# Redesigning a 67-residue minibinder against a Photobacterium RraB domain

The target is the regulator of ribonuclease activity B domain-containing protein from Photobacterium.

Target sequence: MKFPHDSDGEVLNRLYQDGFEFSLPTTIEFMVDFNSWPPPDKAIYALQSEFGALEFYQPEDDCLGYVLFTISDILSYELVINTQAKASDLAQEFDGVCEAWGVFIDPYTLN

Starting binder sequence: LEEEIRAVIDEVLEKDEELARKIDSLSEEDFEELVDKVADAHPGVLSAGAFLKKRVRRVLRRYLAER

The predicted pose of the binder on its target:
């Protein structure tokens, strides 16, 4: 399976090479960084309405504050790109951007 | 995740005595090297856009402040 040659695609290619099972739903975490903290209620309501429960991590020292949400779905390049784009659209007017995501891997469940 | 990251920090410092010796006076370059080592050693997350490194950096700052 081939993915585009960008940072998101490289992670997906590595998952494929490691035997990750793309045919089963998995939990995917997305991070929305905010240059200003806290995010305004308008941004919070928009993100909650679209993605559900949010976790809030306030700024500390040289670390920006960020908001996490999760999706349980089939992992695909389109899912990752569309989710980041939608979260960024909802957050950008409030100095937020979604450009980071991660999946947890249990070594005992890899095929 | 924070507990897993703390455990990995302990493991990296057990294996790198020079970094452990400098832990209270890390340069910016040494700090970022430790962040990279911890993120690379973490067995259970693959991520894009520096997701894991951002989580590791926050935990490492707290870890160092608690010493």
């Amino acid at each position: 399976m081939k993915f585009p040659h960008d940072s998101d695609g490289e992670v997906l290619n590595r998952l494929y090479q490691d035997g990750f099972e793309f045919s089963l739903p998995t939990t995917i975490e997305f991070m929305v960084d905010f240059n200003s903290w806290p995010p305004p209620d308008k941004a919070i309501y928009a993100l909650q309405s679209e993605f559900g429960a949010l976790e809030f991590y306030q700024p500390e020292d040289d670390c920006l504050g960020y908001v996490l949400f999760t999706i349980s779905d089939i992992l695909s390049y389109e899912l990752v790109i569309n989710t980041q784009a939608k979260a960024s659209d909802l957050a950008q007017e409030f100095d937020g951007v979604c450009e980071a995501w991660g999946v947890f891997i249990d070594p005992y469940t890899l095929n | 995740l924070e507990e897993e990251i703390r455990a990995v920090i302990d493991e990296v410092l057990e294996k790198d005595e020079e970094l452990a010796r400098k832990i209270d006076s890390l340069s910016e370059e040494d700090f970022e090297e430790l962040v990279d080592k911890v993120a690379d050693a973490h067995p259970g997350v693959l991520s894009a856009g520096a997701f894991l490194k951002k989580r590791v950096r926050r935990v490492l700052r707290r870890y160092l402040a608690e010493r």

Everything below is computational: the structures are models, and each verdict comes from a score a structure predictor gives the interface, not from a lab assay.

## L1M and L46Y

The starting design was the first lead. This candidate changed two binder leucines. L1, in the N-terminal loop, packed on the target's F104. L46, in strand 1, packed on the target's R14, L15 and I105, while its backbone paired with V103.

The modelled interface improved, and both mutations were carried forward. Y46 kept all of L46's contacts and added D18, both by packing and through a hydrogen bond. M1 still covered F104 and now also reached E29 and V103, although the binder's V45 lost its own contact with F104. A likely reason is that tyrosine combines a broad aromatic surface with a polar hydroxyl, which suits a patch that is part greasy, part acidic. The two mutations were not separated, so M1 may have contributed too.

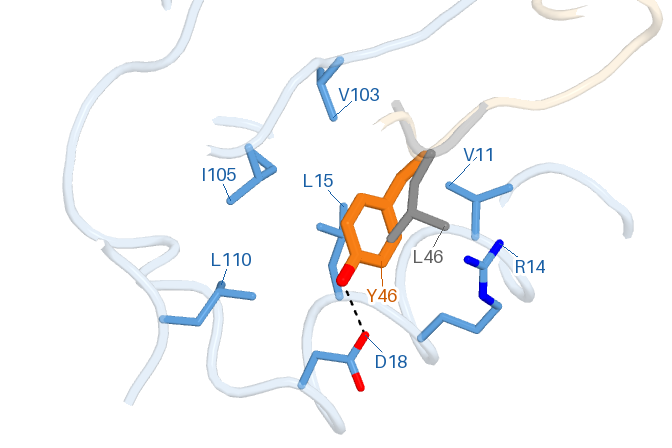
Close-up of L46Y, with the old side chain in gray, the new one in orange and target residues including R14, L15, D18 and I105 in blue. Each close-up shows one of several predicted models, with close polar atoms joined by dashes; the text follows the consensus of the predictions, so the two can differ.

## R57E and R61Q

Both positions are in the binder's helix 4. R57 packed on the target's C63. R61 lay against E60 and formed salt bridges with E60 and D61.

The score hardly moved, so the current lead stayed as it was. E57 only grazed C63, Q61 only grazed E60, and the neighboring R58 of the binder lost its salt bridge with E60. On charge alone, removing two arginines beside an acidic loop should have hurt, so the contacts do not explain the flat result.

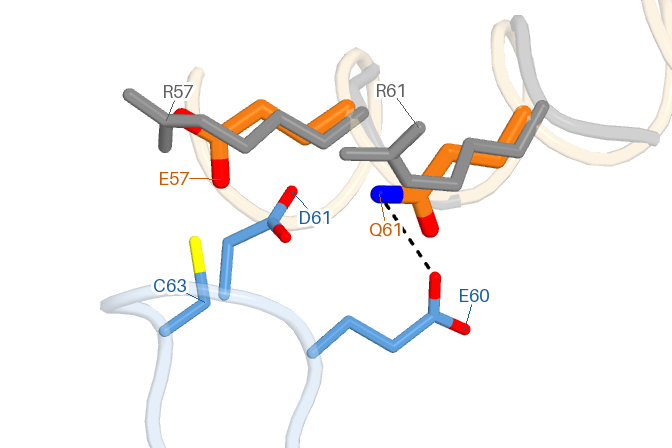
Close-up of R57E and R61Q beside the target's E60, D61 and C63.

## A48S and F51W

A48, in strand 1, packed on the target's W101 and paired with it backbone to backbone. F51, near the start of helix 4, sat among the target's E29, M31, L68, A100, W101 and G102.

This pair was predicted to impair binding, and the lead was kept. S48 held on to W101 and gained a hydrogen bond to D8, while W51 kept every F51 contact except L68. With so much preserved, the contact list does not account for the loss. Tryptophan's extra bulk may have fitted less well than phenylalanine, but the serine could also be to blame.

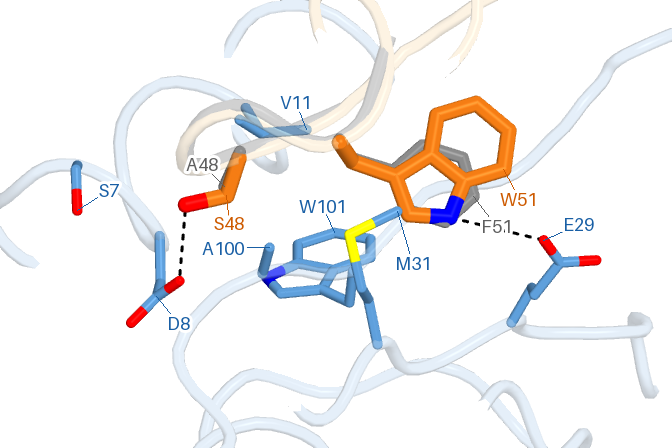
Close-up of A48S and F51W, with target residues including D8, E29, M31 and W101.

## Y46S and S47G

Two neighbors in strand 1 changed here. Y46 carried the packing on the target's R14, L15, D18 and I105, the hydrogen bond to D18 and the backbone pairing with V103. S47 made only marginal contact with V11, W101 and G102.

The modelled interface deteriorated, so Y46 and S47 stayed. S46 kept the backbone pairing with V103 and nothing else, whereas G47 touched the target as lightly as S47 had. The likeliest reason is that serine is too small to replace tyrosine's aromatic surface, though a contribution from the glycine cannot be excluded.

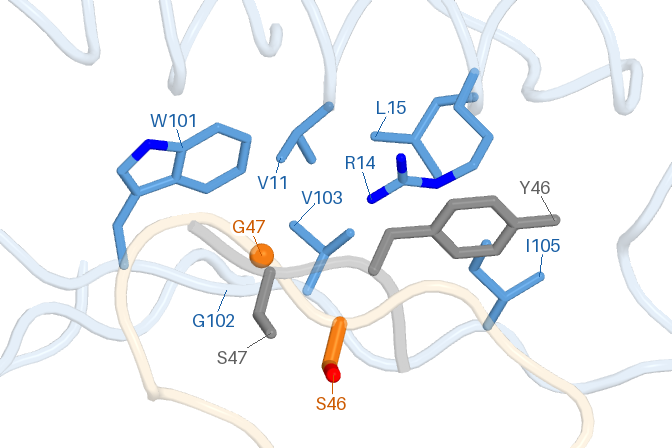
Close-up of Y46S and S47G, with target residues including R14, L15, V103 and I105.

## E4D and F51I

E4, in helix 1 of the binder, packed on the target's F104. F51 was still in its pocket of E29, M31, L68, A100, W101 and G102.

This candidate fared far worse, and the lead did not change. The predictor could not place the complex reliably, so there are no new contacts to read. E4D keeps the charge and shortens the side chain, while F51I removes an aromatic ring from a crowded site. The second looks the more disruptive, but that is an inference, since the two were only tried together.

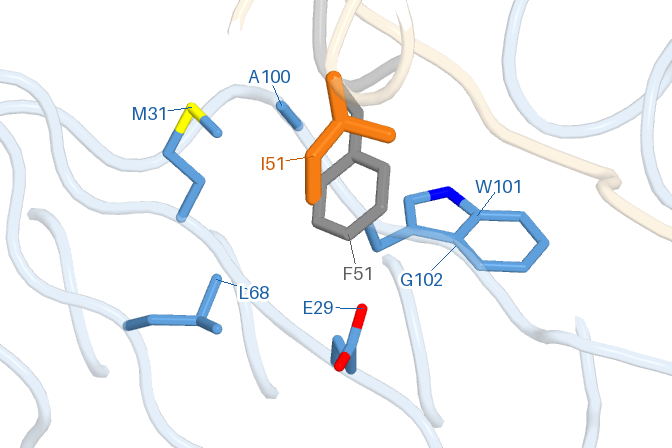
Close-up of F51I, with the target's E29, M31, L68, A100, W101 and G102.

## K54M and R55P

These are adjacent positions in helix 4. K54 packed on the target's M31 and formed a salt bridge with D33. R55 formed a salt bridge with E29 and packed on M31 and L68.

The pair was predicted to improve binding, and both mutations joined the lead, even though two salt bridges were given up. M54 packed on M31, C63 and Y66, while P55 made only slight contact with M31 and Y66. Elsewhere in the binder, V45 and F51 gained packing on F104 and R58 gained C63; E4 lost F104, and R58 and R61 lost their packing on E60. Methionine's uncharged, greasy side chain probably suits M31, C63 and Y66 better than lysine did. What the proline added on its own is unknown.

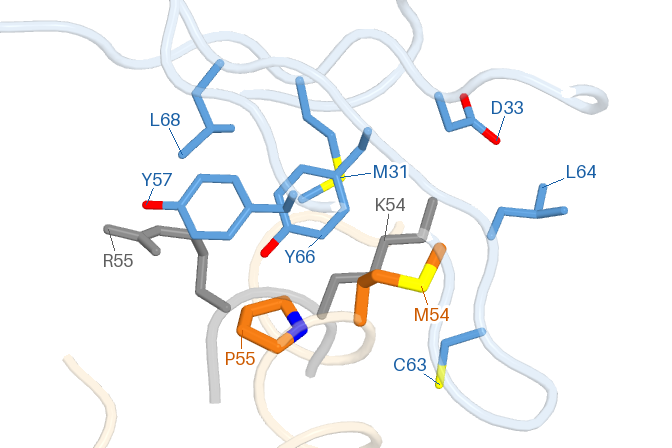
Close-up of K54M and R55P, with target residues including M31, D33, C63 and Y66.

## E17P

E17 is in helix 2 of the binder and had no steady contact with the target.

The result was essentially unchanged, and E17 was retained. P17 made no steady contact either; the one listed difference was at the binder's R58, which lost a hydrogen bond to the backbone of the target's Y57. A position this remote would be expected to have little direct effect. Proline often disrupts helices, though, so a neutral interface score says little about whether the binder would still fold well.

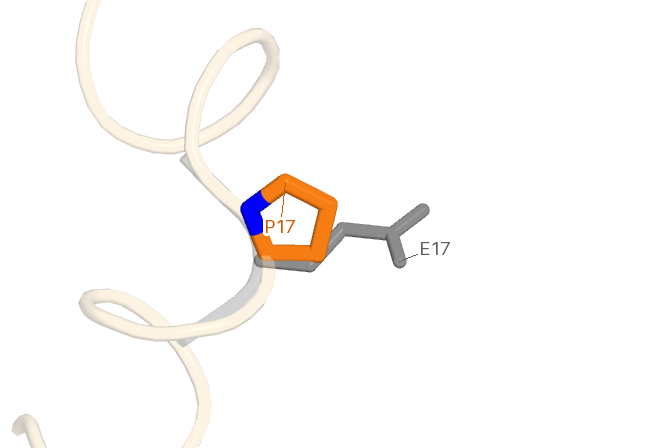
Close-up of E17P, where no target residue is close enough to be drawn.

## H42F

H42 is in the loop leading into strand 1. It had no steady contact with the target.

The modelled interface improved, and F42 was carried forward. As the only mutation in this candidate, it can take the credit. The new contact was slight, a light touch on the target's F104. Swapping a polar ring for a greasy one next to another aromatic is a plausible benefit, but so small a contact explains the gain only in part.

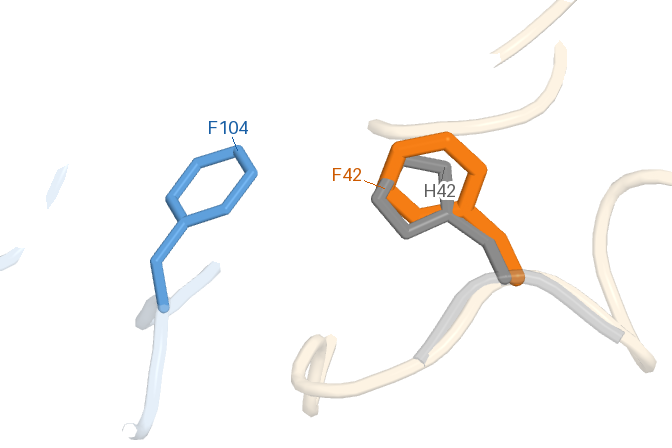
Close-up of H42F and the target's F104.

## A50D and M54W

A50, in the loop before helix 4, just touched the target's M31 and A100. M54, brought in earlier, packed on M31, C63 and Y66.

The prediction came out level, so A50 and M54 remained. W54 kept all of M54's contacts and added L64, D50 touched the same two residues as A50, and the binder's R57 lost its packing on C63. The wider reach of tryptophan brought no net gain here. Whether the aspartate masked a benefit cannot be told from this pair.

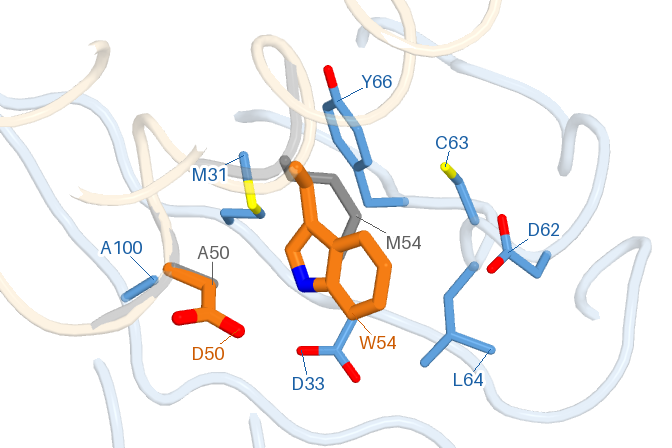
Close-up of A50D and M54W, with target residues including M31, C63, L64 and Y66.

## A48T and F51L

A48 still packed on the target's W101 and paired with its backbone. F51 now contacted E29, M31, A100, W101, G102 and F104.

The modelled interface deteriorated sharply, and the lead stood. T48 kept A48's contacts and added a side-chain hydrogen bond to the backbone of W101. L51 lost A100 and F104. Two gains appeared elsewhere: Y46 packed on L110, and the backbone of S47 hydrogen-bonded to R14. Leucine is smaller than phenylalanine and has no ring, which probably left this site less well filled, although threonine's share is unresolved.

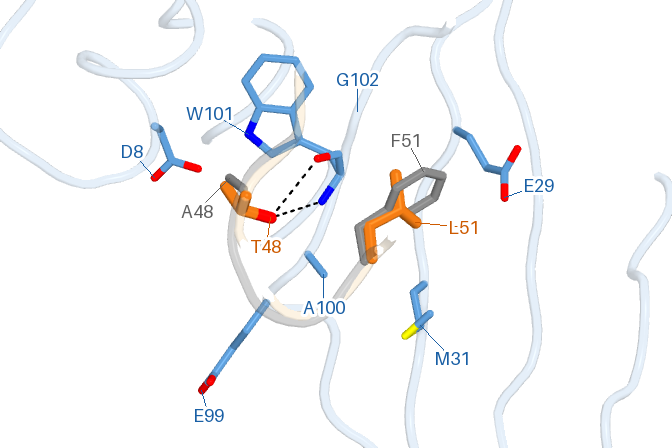
Close-up of A48T and F51L, with target residues including E29, M31, A100 and W101.

## P55E and R57V

P55 made slight contact with the target's M31 and Y66. R57, two residues along helix 4, packed on C63.

The drop was large, and neither mutation was kept. The predicted complex was too uncertain to yield new contacts. One possible reason is charge: the arginine once at position 55 had paired with the target's E29, so a glutamate there may be repelled. R57V also removed a positive charge near an acidic loop, and the two effects cannot be separated.

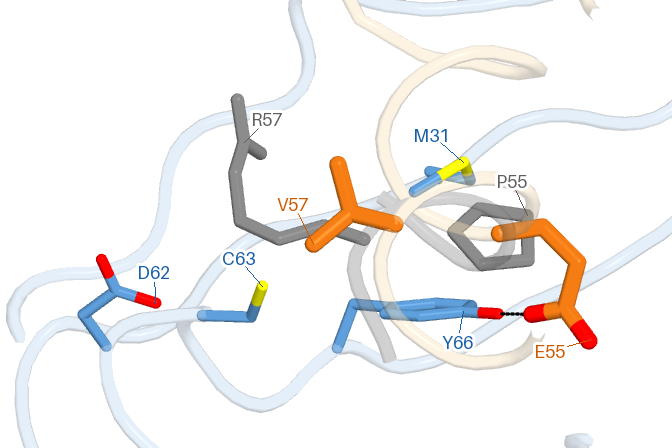
Close-up of P55E and R57V, with the target's M31, D62, C63 and Y66.

## V45Q and R58K

V45, in strand 1, packed on the target's F104. R58, in helix 4, did much more: it packed on Y57, C63 and Y66, hydrogen-bonded to the backbone of Q58 and L64, and formed a salt bridge with E60.

This candidate was predicted to impair binding, so V45 and R58 stayed. K58 kept the hydrogen bond to the backbone of the target's Q58 and packed on E60 and C63, but lost Y57, Y66, the L64 bond and the salt bridge. Q45 still packed on F104 and gained a backbone hydrogen bond to R14, and F42 now packed on F104. Lysine has the same charge as arginine but fewer ways to hydrogen-bond, which may be why it replaced only part of R58's network.

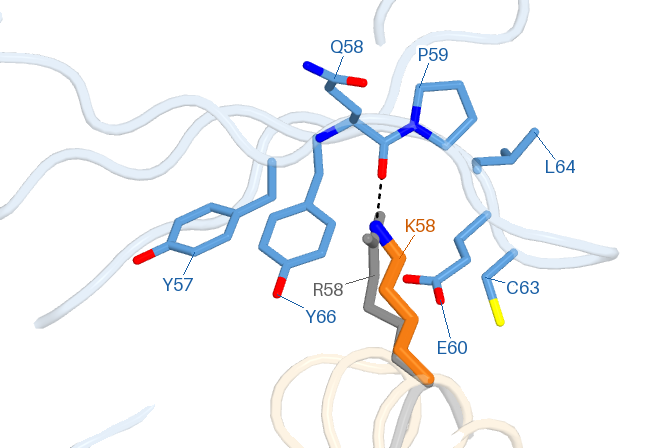
Close-up of R58K, with target residues including Y57, Q58, E60, C63 and L64.

## G44W and P55I

G44, in the loop just before strand 1, paired backbone to backbone with the target's I105. P55 remained in slight contact with M31 and Y66.

The outcome was far worse, and the lead held. Yet W44 preserved the pairing with I105, and I55 packed on M31, so the contacts do not explain the drop. Replacing glycine, which has no side chain, with the bulkiest residue may have strained this spot, but that remains a guess.

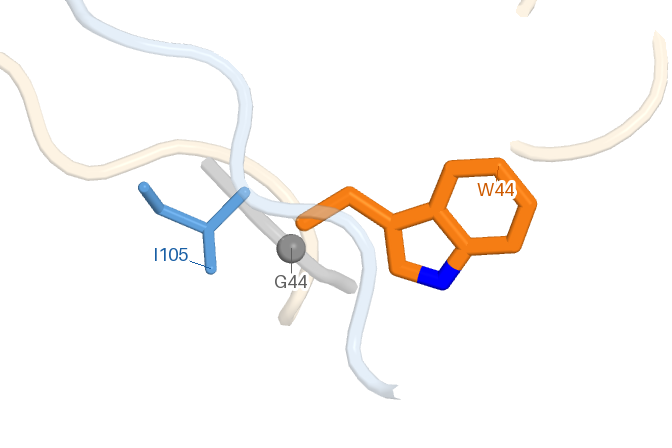
Close-up of G44W and the target's I105.

## Y46E and F51L

Y46 still packed on the target's R14, L15, D18 and I105, with its hydrogen bond to D18 and backbone pairing with V103. F51 was again set among E29, M31, A100, W101, G102 and F104.

Predicted binding suffered badly, and both aromatics were retained. E46 formed a salt bridge with R14 and kept L15, I105 and the V103 pairing, but its negative charge now lay close to D18. L51 again lost A100 and F104. Like charges near D18 and a smaller side chain at 51 both plausibly hurt; their shares are unknown.

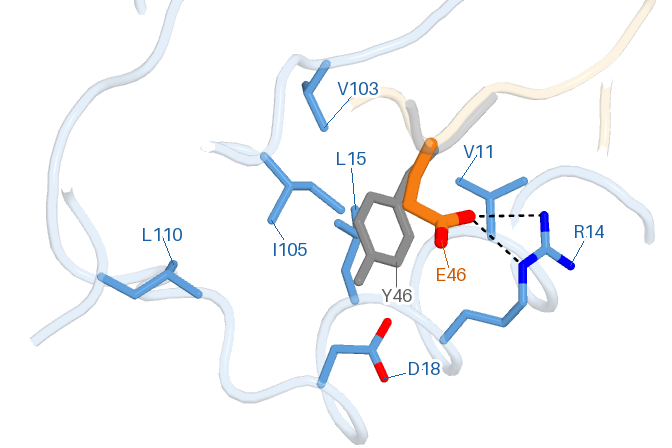
Close-up of Y46E, with target residues including R14, L15, D18 and I105.

## F51V and R58H

This candidate altered two busy positions in helix 4: F51, with the six target contacts just described, and R58, with its packing, backbone hydrogen bonds and salt bridge to E60.

It scored far below the lead, which was left alone. With no dependable placement of the complex, the new contacts are unknown. Valine is much smaller than phenylalanine, and histidine is shorter than arginine and usually uncharged, so either could have weakened the modelled interface.

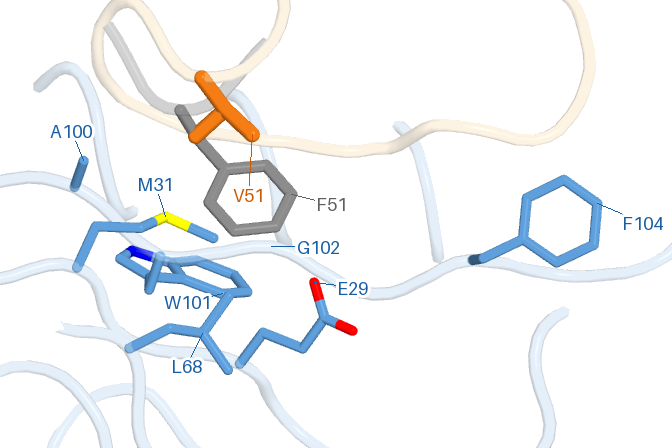
Close-up of F51V, with target residues including E29, M31, W101 and F104.

## V45L and R62F

V45 packed on the target's F104. R62, near the end of helix 4, formed a salt bridge with E60.

The modelled interface deteriorated markedly, and the lead was unchanged. L45 still packed on F104, and F62 packed on E60 without the salt bridge. The binder's F42, M54 and P55 even gained packing, on F104, L64 and Y66 respectively. Losing a positive charge opposite E60 is a reasonable suspect, but the contacts do not explain so large a drop.

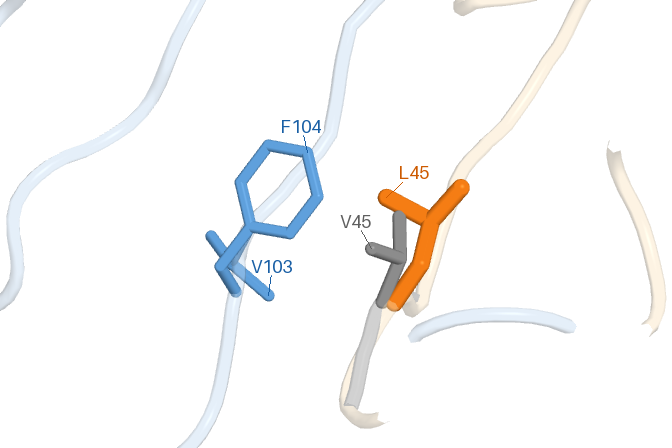
Close-up of V45L, with the target's V103 and F104.

## The final design

The best design was therefore the one reached with H42F. It carries L1M, H42F, L46Y, K54M and R55P, and its modelled interface is far better than that of the starting design.

Final binder sequence: MEEEIRAVIDEVLEKDEELARKIDSLSEEDFEELVDKVADAFPGVYSAGAFLKMPVRRVLRRYLAER

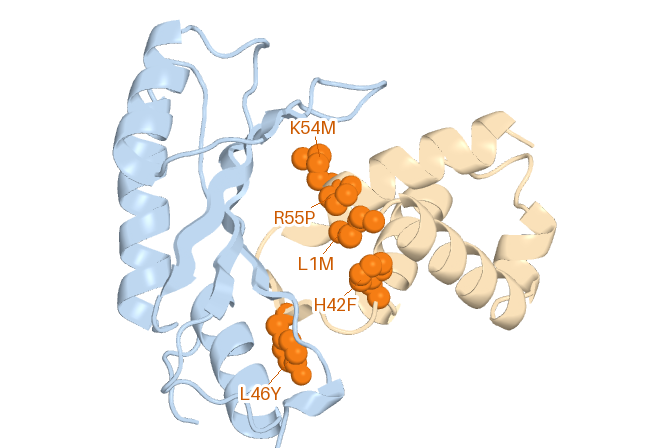
The whole final complex, with the target in pale blue, the binder in pale orange and the side chains that differ from the start as orange spheres.

## What this target wants from a binder

The predictions favor an aromatic anchor at binder position 51, set among the target's E29, M31, A100, W101, G102 and F104. Phenylalanine outscored tryptophan, isoleucine, leucine and valine, though each was tested alongside another mutation.

At position 46, they favor tyrosine, which can pack on R14, L15 and I105 and also hydrogen-bond to D18. Serine gave up the packing, and glutamate put a negative charge near D18.

Position 58 favors arginine, whose charge and hydrogen bonds serve E60 and the nearby backbone. Lysine and histidine both came with losses. R62 also looks worth keeping opposite E60, on the evidence of one paired test. R57 and R61 seem more tolerant, since changing both together cost nothing, but that was in an earlier lead.

Position 54 favors a large, greasy side chain against M31, C63 and Y66; methionine and tryptophan scored alike. Proline is the safer choice at 55, since glutamate and isoleucine each featured in a large loss. Around F104, phenylalanine at 42 is the best-supported choice, having been tested alone, and V45 is best left in place.

Things to avoid are negative charge near D18, small replacements at 46 or 51, and bulk at G44, with the last resting on a single paired test. Extra contacts are not a goal in themselves: several candidates gained some and still scored no better.